The target is an ArsR/SmtB family transcription factor from the Terrabacteria group.

Target sequence: MEIASEIFRMLSDPTRIRIILALRMGELSVNHIADIVDKSPAAVSQHLAKMRLGKLVEARRHGTTMFYTLADEHATHLVTEAVFQAEHALDDAPRHHAIEHAAE

Starting minibinder sequence: SSLSSFLSSKKLFKTLARVFRRFLKEQGIDADRFFEAFEKYGFEGDADAKEEIEEVKEEIKKENPEKAELLDEVFDAFMNIFDVLVEMRNAQ

Computed backbone of the complex, before any changes:
């Protein structure tokens, strides 16, 4: 359970949850993640370093650029699936629709 | 609208809670009281409601002392994920 406990501890920071959502699409560079989560590349890089140590993400080098993906660990997979399923539930929520109470 | 946001938050809660409940049950922990307290009090914005939720967390931790640190981390993660998703929904 040490790996599961560490993964949940990493999720105490809202920015790291936003990074998980960004990485749903696959491998991304630091600059791309920073644009998606609206944070500086330096702040995102610090989060990614902690998330990598906590086994929530993995890093790969392509030339001079570092790329990140969600780790393929059981506990990470459970947490990321919970986040993704909850986000889809929000998309099913009623949104404001055009009101057709004005007859013409 | 606040009514539409409140209903969306209820759907978000139920979906997220289902997955977290299942995870905790797989760890041998019955945490239904926490999620029931969150559903009852967590949307009302009442300061006393926050204290009720914290008391339930502490009771469950006392019943599972060897897993108290895991429980803190799981409950904190649940509440943080909930808050982030609500914030993202409102920012659209």
């Amino acid at each position: 359970m040490e790996i599961a406990s560490e993964i949940f501890r990493m999720l105490s920071d809202p920015t790291r949850i936003r990074i998980i959502l960004a990485l749903r699409m696959g491998e991304l560079s630091v600059n791309h993640i920073a644009d998606i989560v609206d944070k500086s590349p330096a702040a995102v890089s610090q989060h990614l370093a902690k998330m990598r140590l906590g086994k929530l993400v993995e890093a790969r080098r392509h030339g001079t650029t570092m790329f990140y993906t969600l780790a393929d660990e059981h506990a990470t997979h459970l947490v990321t699936e919970a986040v993704f399923q909850a986000e889809h539930a929000l998309d099913d929520a009623p949104r404001h629709h055009a009101i057709e109470h004005a007859a013409e | 609208s606040s009514l539409s946001s409140f209903l969306s938050s209820k759907k978000l809660f139920k979906t997220l809670a289902r997955v977290f409940r299942r995870f905790l049950k797989e760890q041998g922990i019955d945490a239904d009281r926490f999620f029931e307290a969150f559903e009852k009090y967590g949307f009302e914005g009442d300061a006393d409601a926050k204290e009720e939720i914290e008391e339930v967390k502490e009771e469950i931790k006392k019943e599972n002392p060897e897993k108290a640190e895991l429980l803190d981390e799981v409950f904190d993660a649940f509440m943080n994920i909930f808050d982030v998703l609500v914030e993202m929904r409102n920012a659209q």

All structures here, and all judgments of whether a mutation strengthens, weakens or preserves binding, are computed rather than measured.

## Design 1: Positions 70, 77 and 85

If the binder's leucine 70 is changed to valine, alanine 77 to phenylalanine and leucine 85 to phenylalanine, binding is predicted to be poorer. In the starting design, Leu70 rests against target Ser5, Ala77 fits against target Phe8 and Leu11, and Leu85 only grazes the target. The variant cannot be placed reliably. Crowding at position 77 is plausible, but the mutations are not tested separately. The starting design remains the current lead.

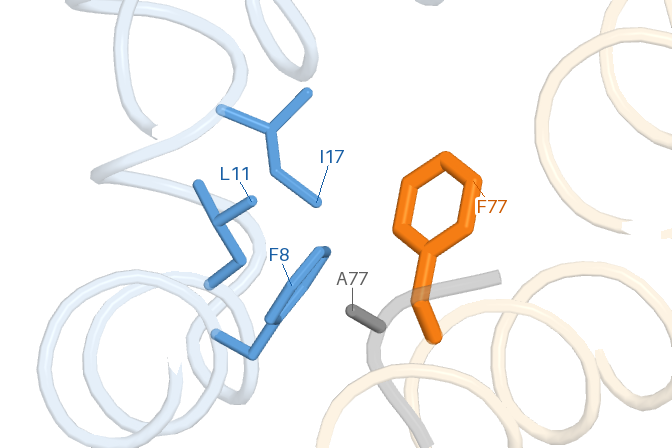
Alanine 77 to phenylalanine is overlaid on the earlier pose, with the old side chain gray, the new one orange, and target Phe8, Leu11 and Ile17 blue. Throughout, dashed lines are the polar contacts of just the one model drawn; the text follows the consensus of the predictions, so the two can differ.

## Design 2: Positions 70 and 87

Changing leucine 70 to isoleucine and glutamate 87 to aspartate gives a predicted hit comparable to the current lead. Ile70 touches target Ala4 as well as Ser5, while the shorter Asp87 gives up the salt bridge to target Arg18. Gains and losses here and elsewhere may cancel, and neither mutation is kept.

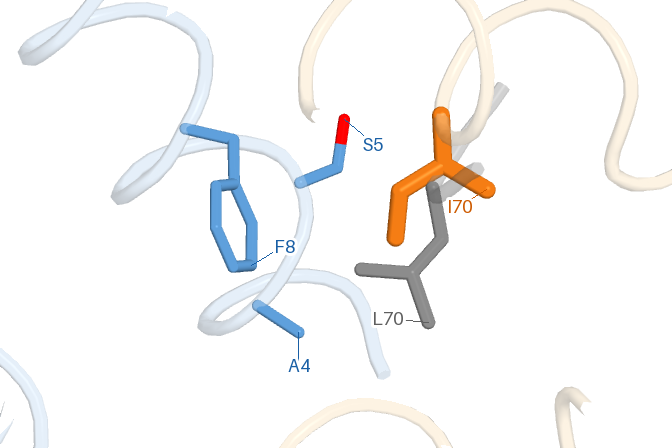
Leucine 70 to isoleucine is shown with target Ala4, Ser5 and Phe8.

## Design 3: Positions 19, 23, 80 and 92

For this binder, mutating valine 19 to isoleucine, phenylalanine 23 to arginine, asparagine 80 to serine and glutamine 92 to proline is expected to hinder binding. In the current lead, Val19 meets target Ala82, Phe23 covers target Phe8 and Leu78, and Asn80 hydrogen-bonds to the backbone of target Leu11. No dependable complex emerges for the variant. One possible cause is arginine's charge on a nonpolar patch.

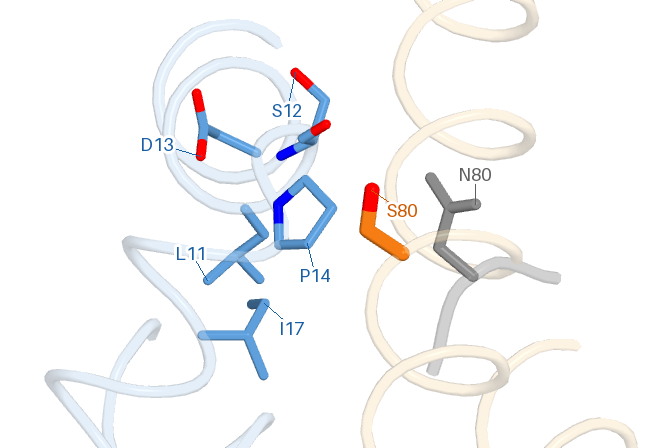
Asparagine 80 to serine is shown with target Leu11, Ser12, Asp13 and Pro14.

## Design 4: Positions 23, 74 and 87

If phenylalanine 23 is changed to leucine, valine 74 to tyrosine and glutamate 87 to glycine, poorer binding is predicted. Binder Phe23 and Val74 both contact target Phe8, and binder Glu87 pairs with target Arg18. The new arrangement is uncertain, but glycine cannot form that salt bridge and tends to destabilize helices, so it may contribute.

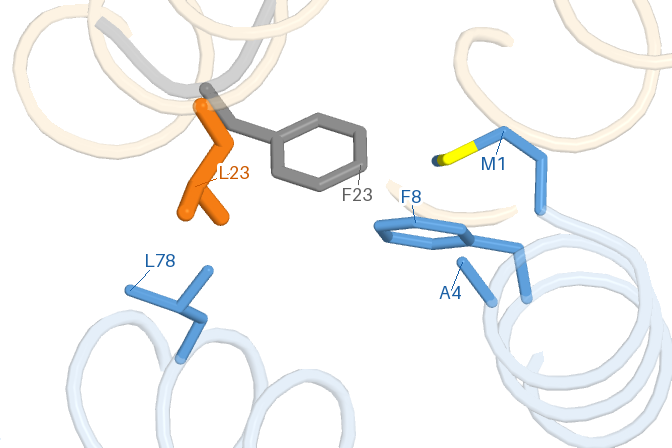
Phenylalanine 23 to leucine is overlaid on the earlier pose beside target Phe8 and Leu78.

## Design 5: Position 81

Mutating isoleucine 81 to alanine gives a weaker predicted hit than the current lead. Ile81, on the binder's fourth helix, nestles against target Ile17 and Val83. Alanine's methyl group is probably too small to fill that hydrophobic space, although the variant yields no trustworthy complex to inspect.

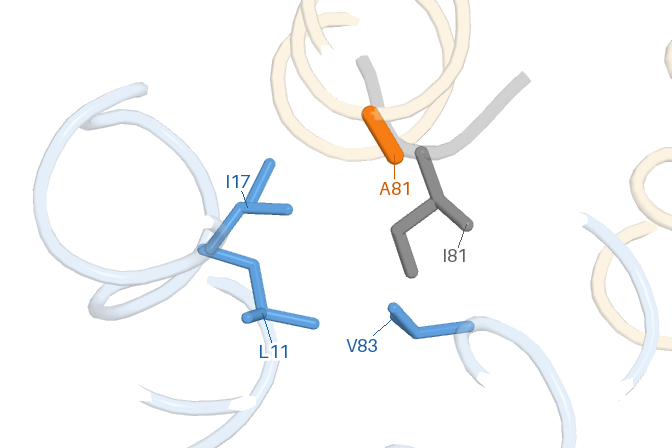
Isoleucine 81 to alanine is shown with target Leu11, Ile17 and Val83.

## Design 6: Position 73

For this binder, changing glutamate 73 to asparagine is predicted to help binding. Glu73, on the fourth helix, hydrogen-bonds to target Ser5 and lies against target Phe8 and Arg9. Asn73 preserves these interactions and adds a hydrogen bond to the Ser5 backbone, suggesting that the shorter, neutral amide fits better. Unlike a carboxylate, it can donate hydrogen bonds as well as accept them. This design becomes the current lead.

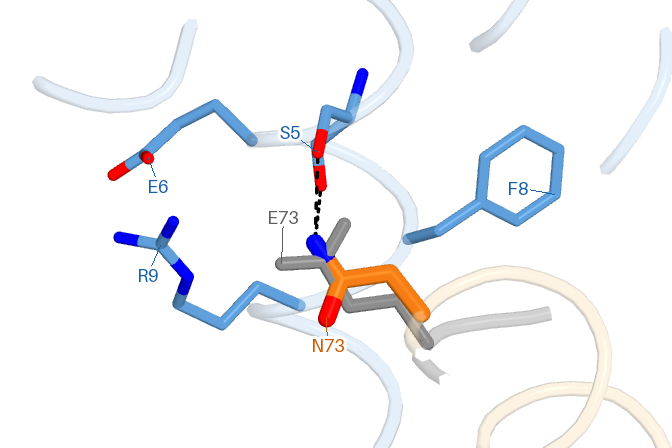
Glutamate 73 to asparagine is shown with target Ser5, Phe8 and Arg9.

## Design 7: Positions 19 and 73

If valine 19 is changed to phenylalanine and asparagine 73 back to glutamate, binding is expected to be far poorer. Val19 contacts target Leu78 and Ala82 in the current lead, but the variant has no reliable placement. Reverting position 73 presumably forfeits the previous gain, so the ring at position 19 cannot be judged alone.

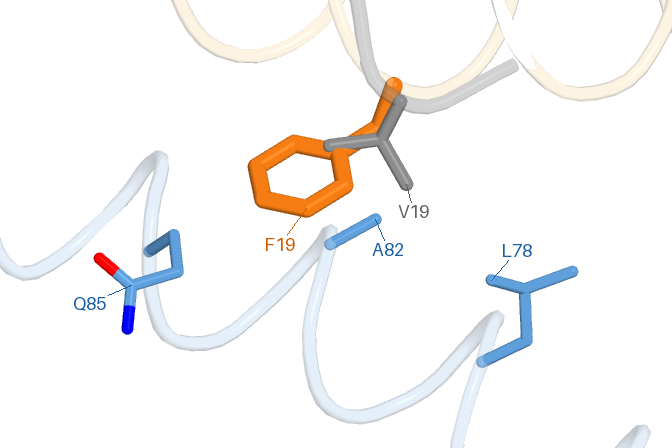
Valine 19 to phenylalanine is shown with target Leu78, Ala82 and Gln85.

## Design 8: Position 81

The binder with isoleucine 81 changed to tyrosine is a far weaker predicted hit than the current lead. Its bound position is unresolved. The space beside target Ile17 and Val83, which accommodates isoleucine, may not accept a long, rigid ring with a polar tip.

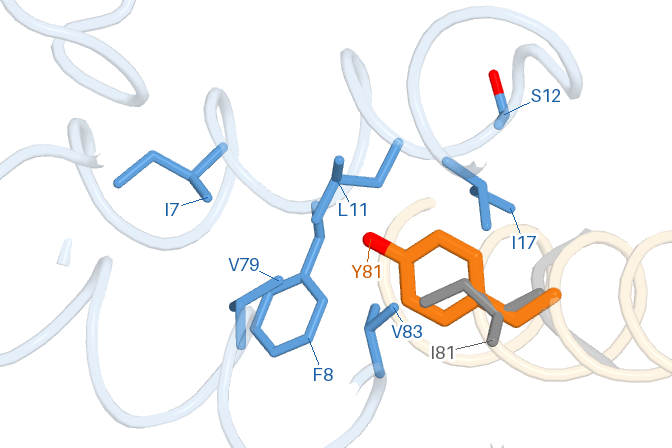
Isoleucine 81 to tyrosine is shown with target Leu11, Ile17, Val79 and Val83.

## Design 9: Position 80

For this binder, mutating asparagine 80 to histidine is computed to hinder binding. Asn80 touches target Ser12 and hydrogen-bonds to the backbone of target Leu11. His80 keeps the Ser12 contact and reaches target Ile17, but loses the hydrogen bond. The bulkier ring apparently offers too little in exchange.

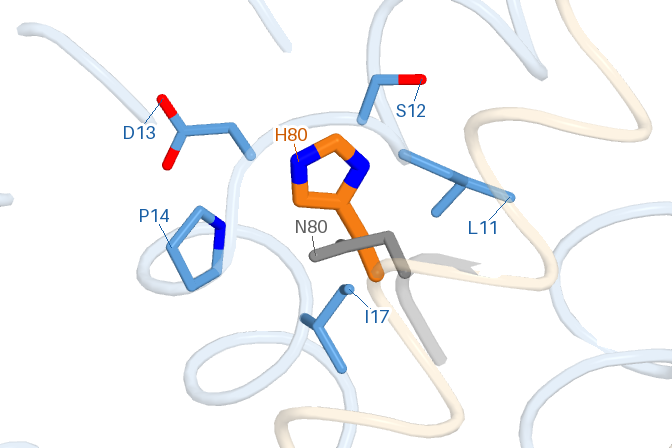
Asparagine 80 to histidine is shown with target Leu11, Ser12 and Ile17.

## Design 10: Positions 70, 80, 81 and 92

If leucine 70 is changed to phenylalanine, asparagine 80 to tyrosine, isoleucine 81 to threonine and glutamine 92 to tyrosine, predicted binding is poorer. Phe70 spreads from target Ser5 to Met1, Ala4 and Phe8, and Tyr80 trades the backbone hydrogen bond for packing along target Ser12, Asp13 and Pro14. Tyr92 makes no lasting contact. Thr81 only brushes target Ile17, Val79 and Val83, and binder Met88 leaves target Leu21. Extra contact at the edge seemingly cannot offset a looser hydrophobic center.

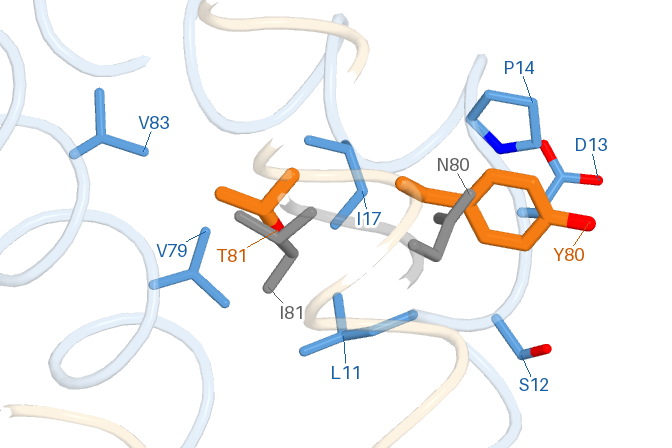
Asparagine 80 to tyrosine and isoleucine 81 to threonine are shown with target Ser12, Pro14, Ile17 and Val83.

## Design 11: Position 81

Changing isoleucine 81 to phenylalanine gives a far weaker predicted hit than the current lead. No convincing complex is found. Since phenylalanine lacks tyrosine's hydroxyl yet also fares badly, ring size and shape are the likelier problem beside target Ile17 and Val83.

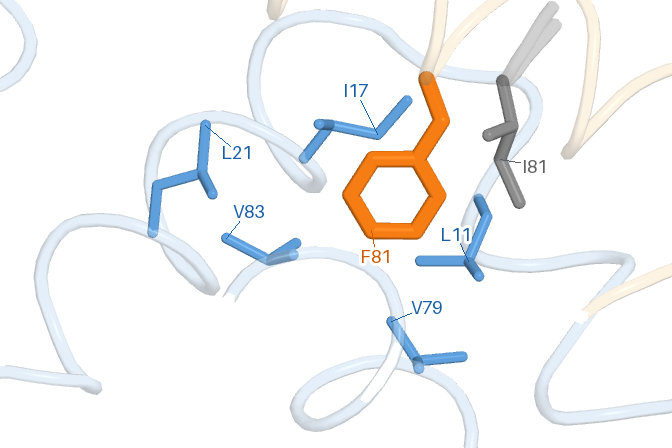
Isoleucine 81 to phenylalanine is shown with target Ile17, Leu21, Val79 and Val83.

## Design 12: Positions 11, 15, 19 and 74

For this binder, mutating lysine 11 to isoleucine, threonine 15 to valine, valine 19 to phenylalanine and valine 74 to leucine is predicted to help binding. Along one face of the first helix, Ile11 keeps target Ala89 and adds Leu90, Val15 retains target Gln85 and Ala86, and Phe19 keeps target Ala82 while exchanging Leu78 for Glu81 and Gln85. On the fourth helix, Leu74 stays against target Phe8.

A more hydrophobic face probably covers the target better, though the credit belongs to the group. Phe19 also appears in Design 7, which shows why a combined result cannot rule out one member. This design becomes the current lead.

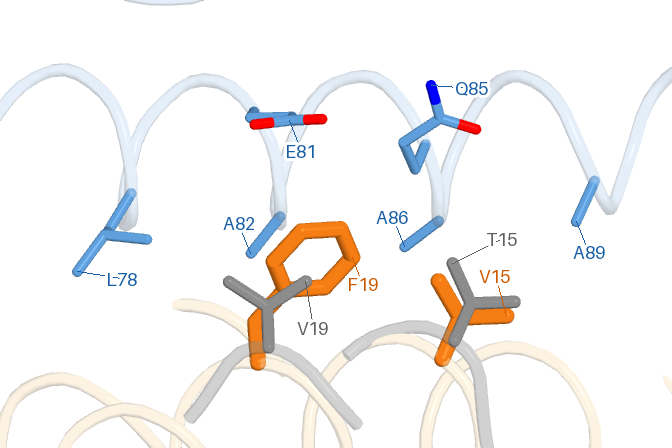
Valine 19 to phenylalanine and threonine 15 to valine are shown with target Glu81, Ala82, Gln85 and Ala86.

## Design 13: Positions 77 and 89

If alanine 77 is changed to proline and arginine 89 to serine, binding is expected to be far poorer. Ala77 sits against target Phe8 and Leu11, while Arg89 touches target Leu90 and hydrogen-bonds to its backbone. The variant cannot be positioned with confidence. Proline may distort the fourth helix, outweighing any relief from removing a positive charge near target Arg95.

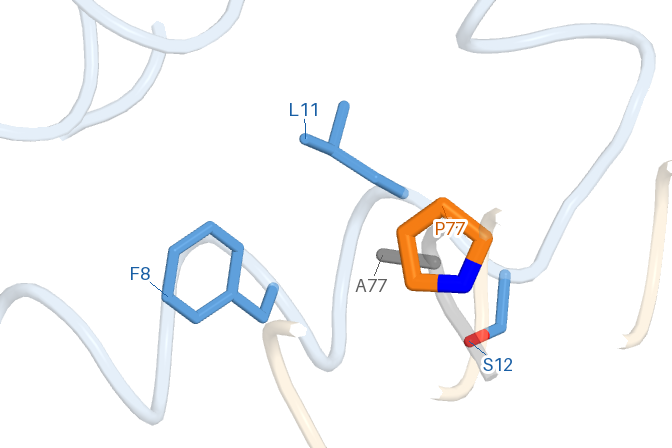
Alanine 77 to proline is overlaid on the earlier pose beside target Phe8, Leu11 and Ser12.

## Design 14: Positions 76 and 80

Changing aspartate 76 to asparagine and asparagine 80 to threonine gives a stronger predicted hit than the current lead. Position 76 only skims target Ser12, before and after. Thr80 loses the hydrogen bond to target Leu11 but contacts target Asp13 in addition to Ser12 and Pro14, so that bond appears dispensable. Compact threonine may suit this loop, or removing a negative charge may help near target Asp13. Both mutations are carried forward.

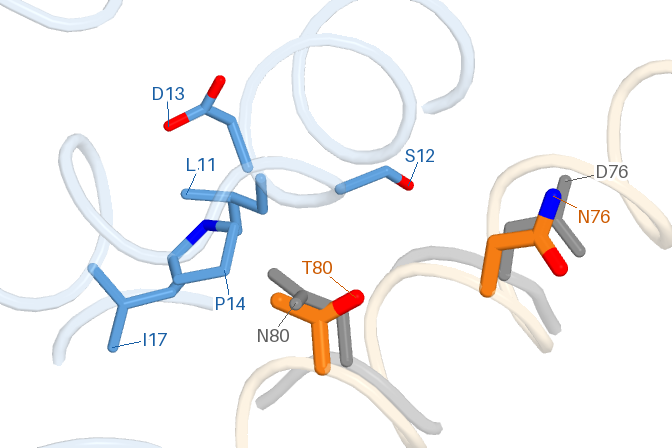
Asparagine 80 to threonine and aspartate 76 to asparagine are shown with target Ser12, Asp13 and Pro14.

## Design 15: Position 81

For this binder, mutating isoleucine 81 to glutamate is predicted to hinder binding severely. No credible bound arrangement results. Burying a carboxylate against target Ile17 and Val83 would strip away its water without supplying a polar partner, which is a likely explanation.

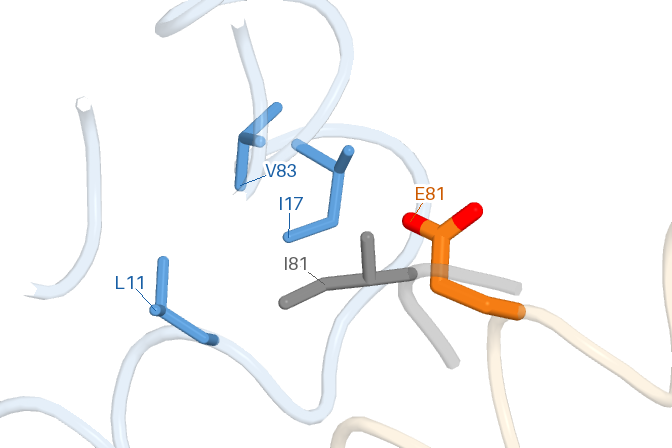
Isoleucine 81 to glutamate is overlaid on the earlier pose beside target Leu11, Ile17 and Val83.

## Design 16: Position 23

If phenylalanine 23 is changed to methionine, binding is expected to be comparable. Phe23 contacts target Ala4 and Phe8, whereas Met23 contacts target Phe8 and Leu78. A flexible nonpolar chain can apparently stand in for the ring. The current lead keeps Phe23.

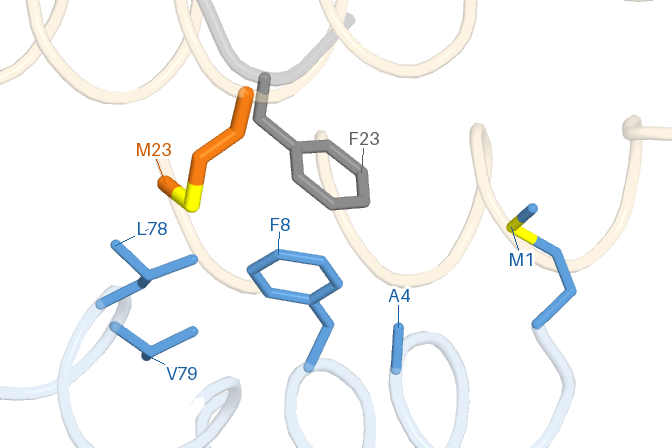
Phenylalanine 23 to methionine is shown with target Ala4, Phe8 and Leu78.

## Design 17: Positions 15 and 20

Mutating valine 15 to methionine and phenylalanine 20 to arginine gives a far weaker predicted hit than the current lead. Arg20 loses phenylalanine's contact with target Phe8, and Met15 meets target Ala82 instead of Gln85 and Ala86. The binder shifts, making some new contacts but pulling its Leu12 off target Ala86 and Leu90, and its Leu16 off target Ala82. A charge in this hydrophobic face may be responsible, although the longer methionine could contribute.

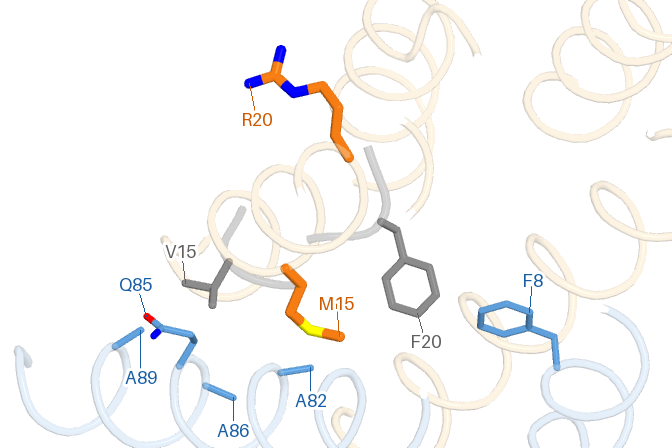
Valine 15 to methionine and phenylalanine 20 to arginine are shown with target Phe8, Ala82, Gln85 and Ala86.

## Design 18: Positions 4, 6 and 75

For this binder, changing serine 4 to lysine, phenylalanine 6 to asparagine and phenylalanine 75 to leucine is computed to help binding. Ser4 only grazes target Glu100, and none of the new residues contacts the target steadily, so direct contacts do not explain the gain. Packing adjusts elsewhere: binder Phe20 moves from target Phe8 to Leu78, Ile81 moves from target Val83 to Val79, and Leu85 takes up target Val83. This design becomes the current lead.

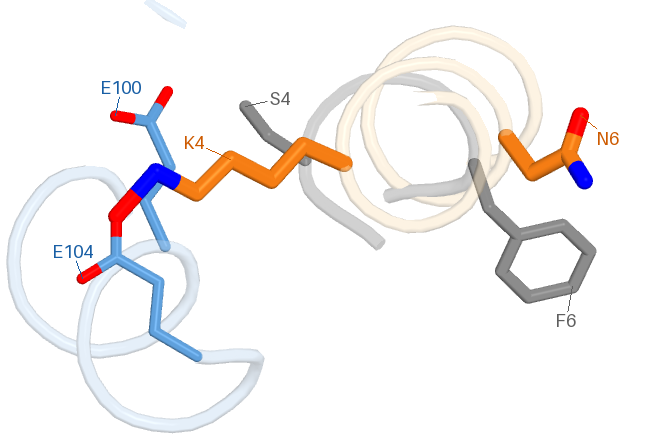
Serine 4 to lysine and phenylalanine 6 to asparagine are shown with target Glu100 and Glu104, with the old binder overlaid on the new pose.

## Design 19: Positions 32, 54 and 89

If aspartate 32 is changed to lysine, glutamate 54 to arginine and arginine 89 to leucine, binding is predicted to be poorer. Positions 32 and 54, on the second and third helices, have no persistent target contact in either form, and Leu89 touches target Leu90 as arginine does. The contacts leave the decline unexplained, and the mutations are not kept.

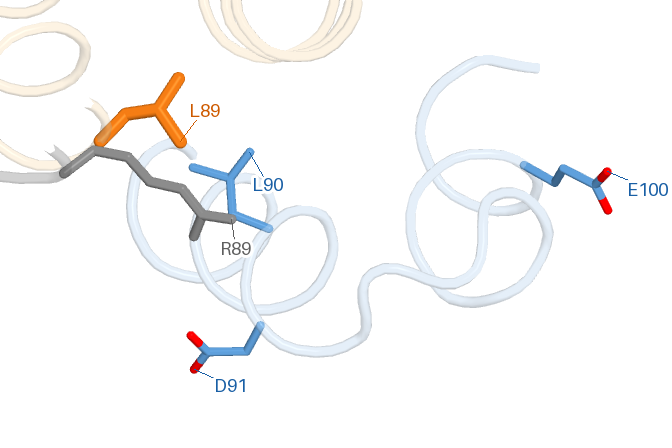
Arginine 89 to leucine is shown with target Leu90, Asp91 and Glu100.

## What the predictions favor

Design 18 is the best overall, with a confidently modelled interface and far better predicted binding than the starting design. It combines the mutations of Designs 6, 12, 14 and 18.

Final sequence: SSLKSNLSSKILFKVLARFFRRFLKEQGIDADRFFEAFEKYGFEGDADAKEEIEEVKEEIKKENPEKAELLDNLLNAFMTIFDVLVEMRNAQ

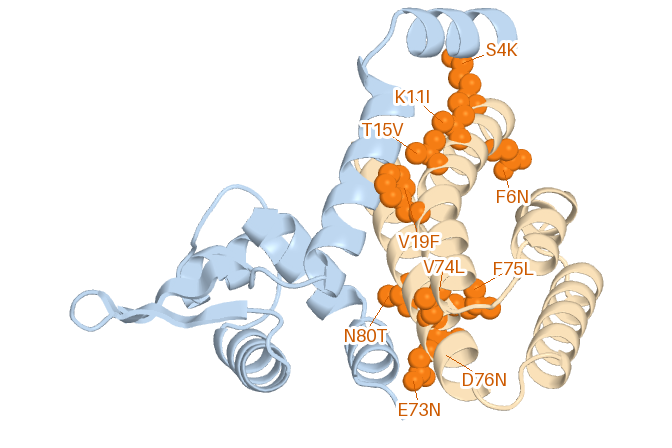
The final complex is shown with the target pale blue, the binder pale orange, and side chains that differ from the start as orange spheres.

The predictions favor a largely hydrophobic face built from the binder's first and fourth helices. On the first, Ile11, Leu12, Val15, Leu16, Phe19 and Phe20 follow the target helix from Leu78 to Leu90, and either phenylalanine or methionine at position 23 covers target Phe8. On the fourth, Leu70, Leu74 and the small Ala77 gather around that same ring. Binder Ile81 meets target Ile17 and Val79, while Val84, Leu85 and Met88 extend the packing to target Pro14, Val83 and Leu21, respectively.

Polar residues are favored at the margins: the binder's Asn73 for hydrogen bonding to target Ser5, Thr80, introduced with Asn76, beside the target's Ser12 loop, and Glu87 opposite target Arg18.

The clearest thing to avoid is replacing binder Ile81 with a tiny, aromatic or acidic residue, each of which lowers predicted binding by itself. Histidine at position 80 is also disfavored. Arginine at 20 or 23 and proline or phenylalanine at 77 look unwise as well, although that evidence comes only from combined mutations.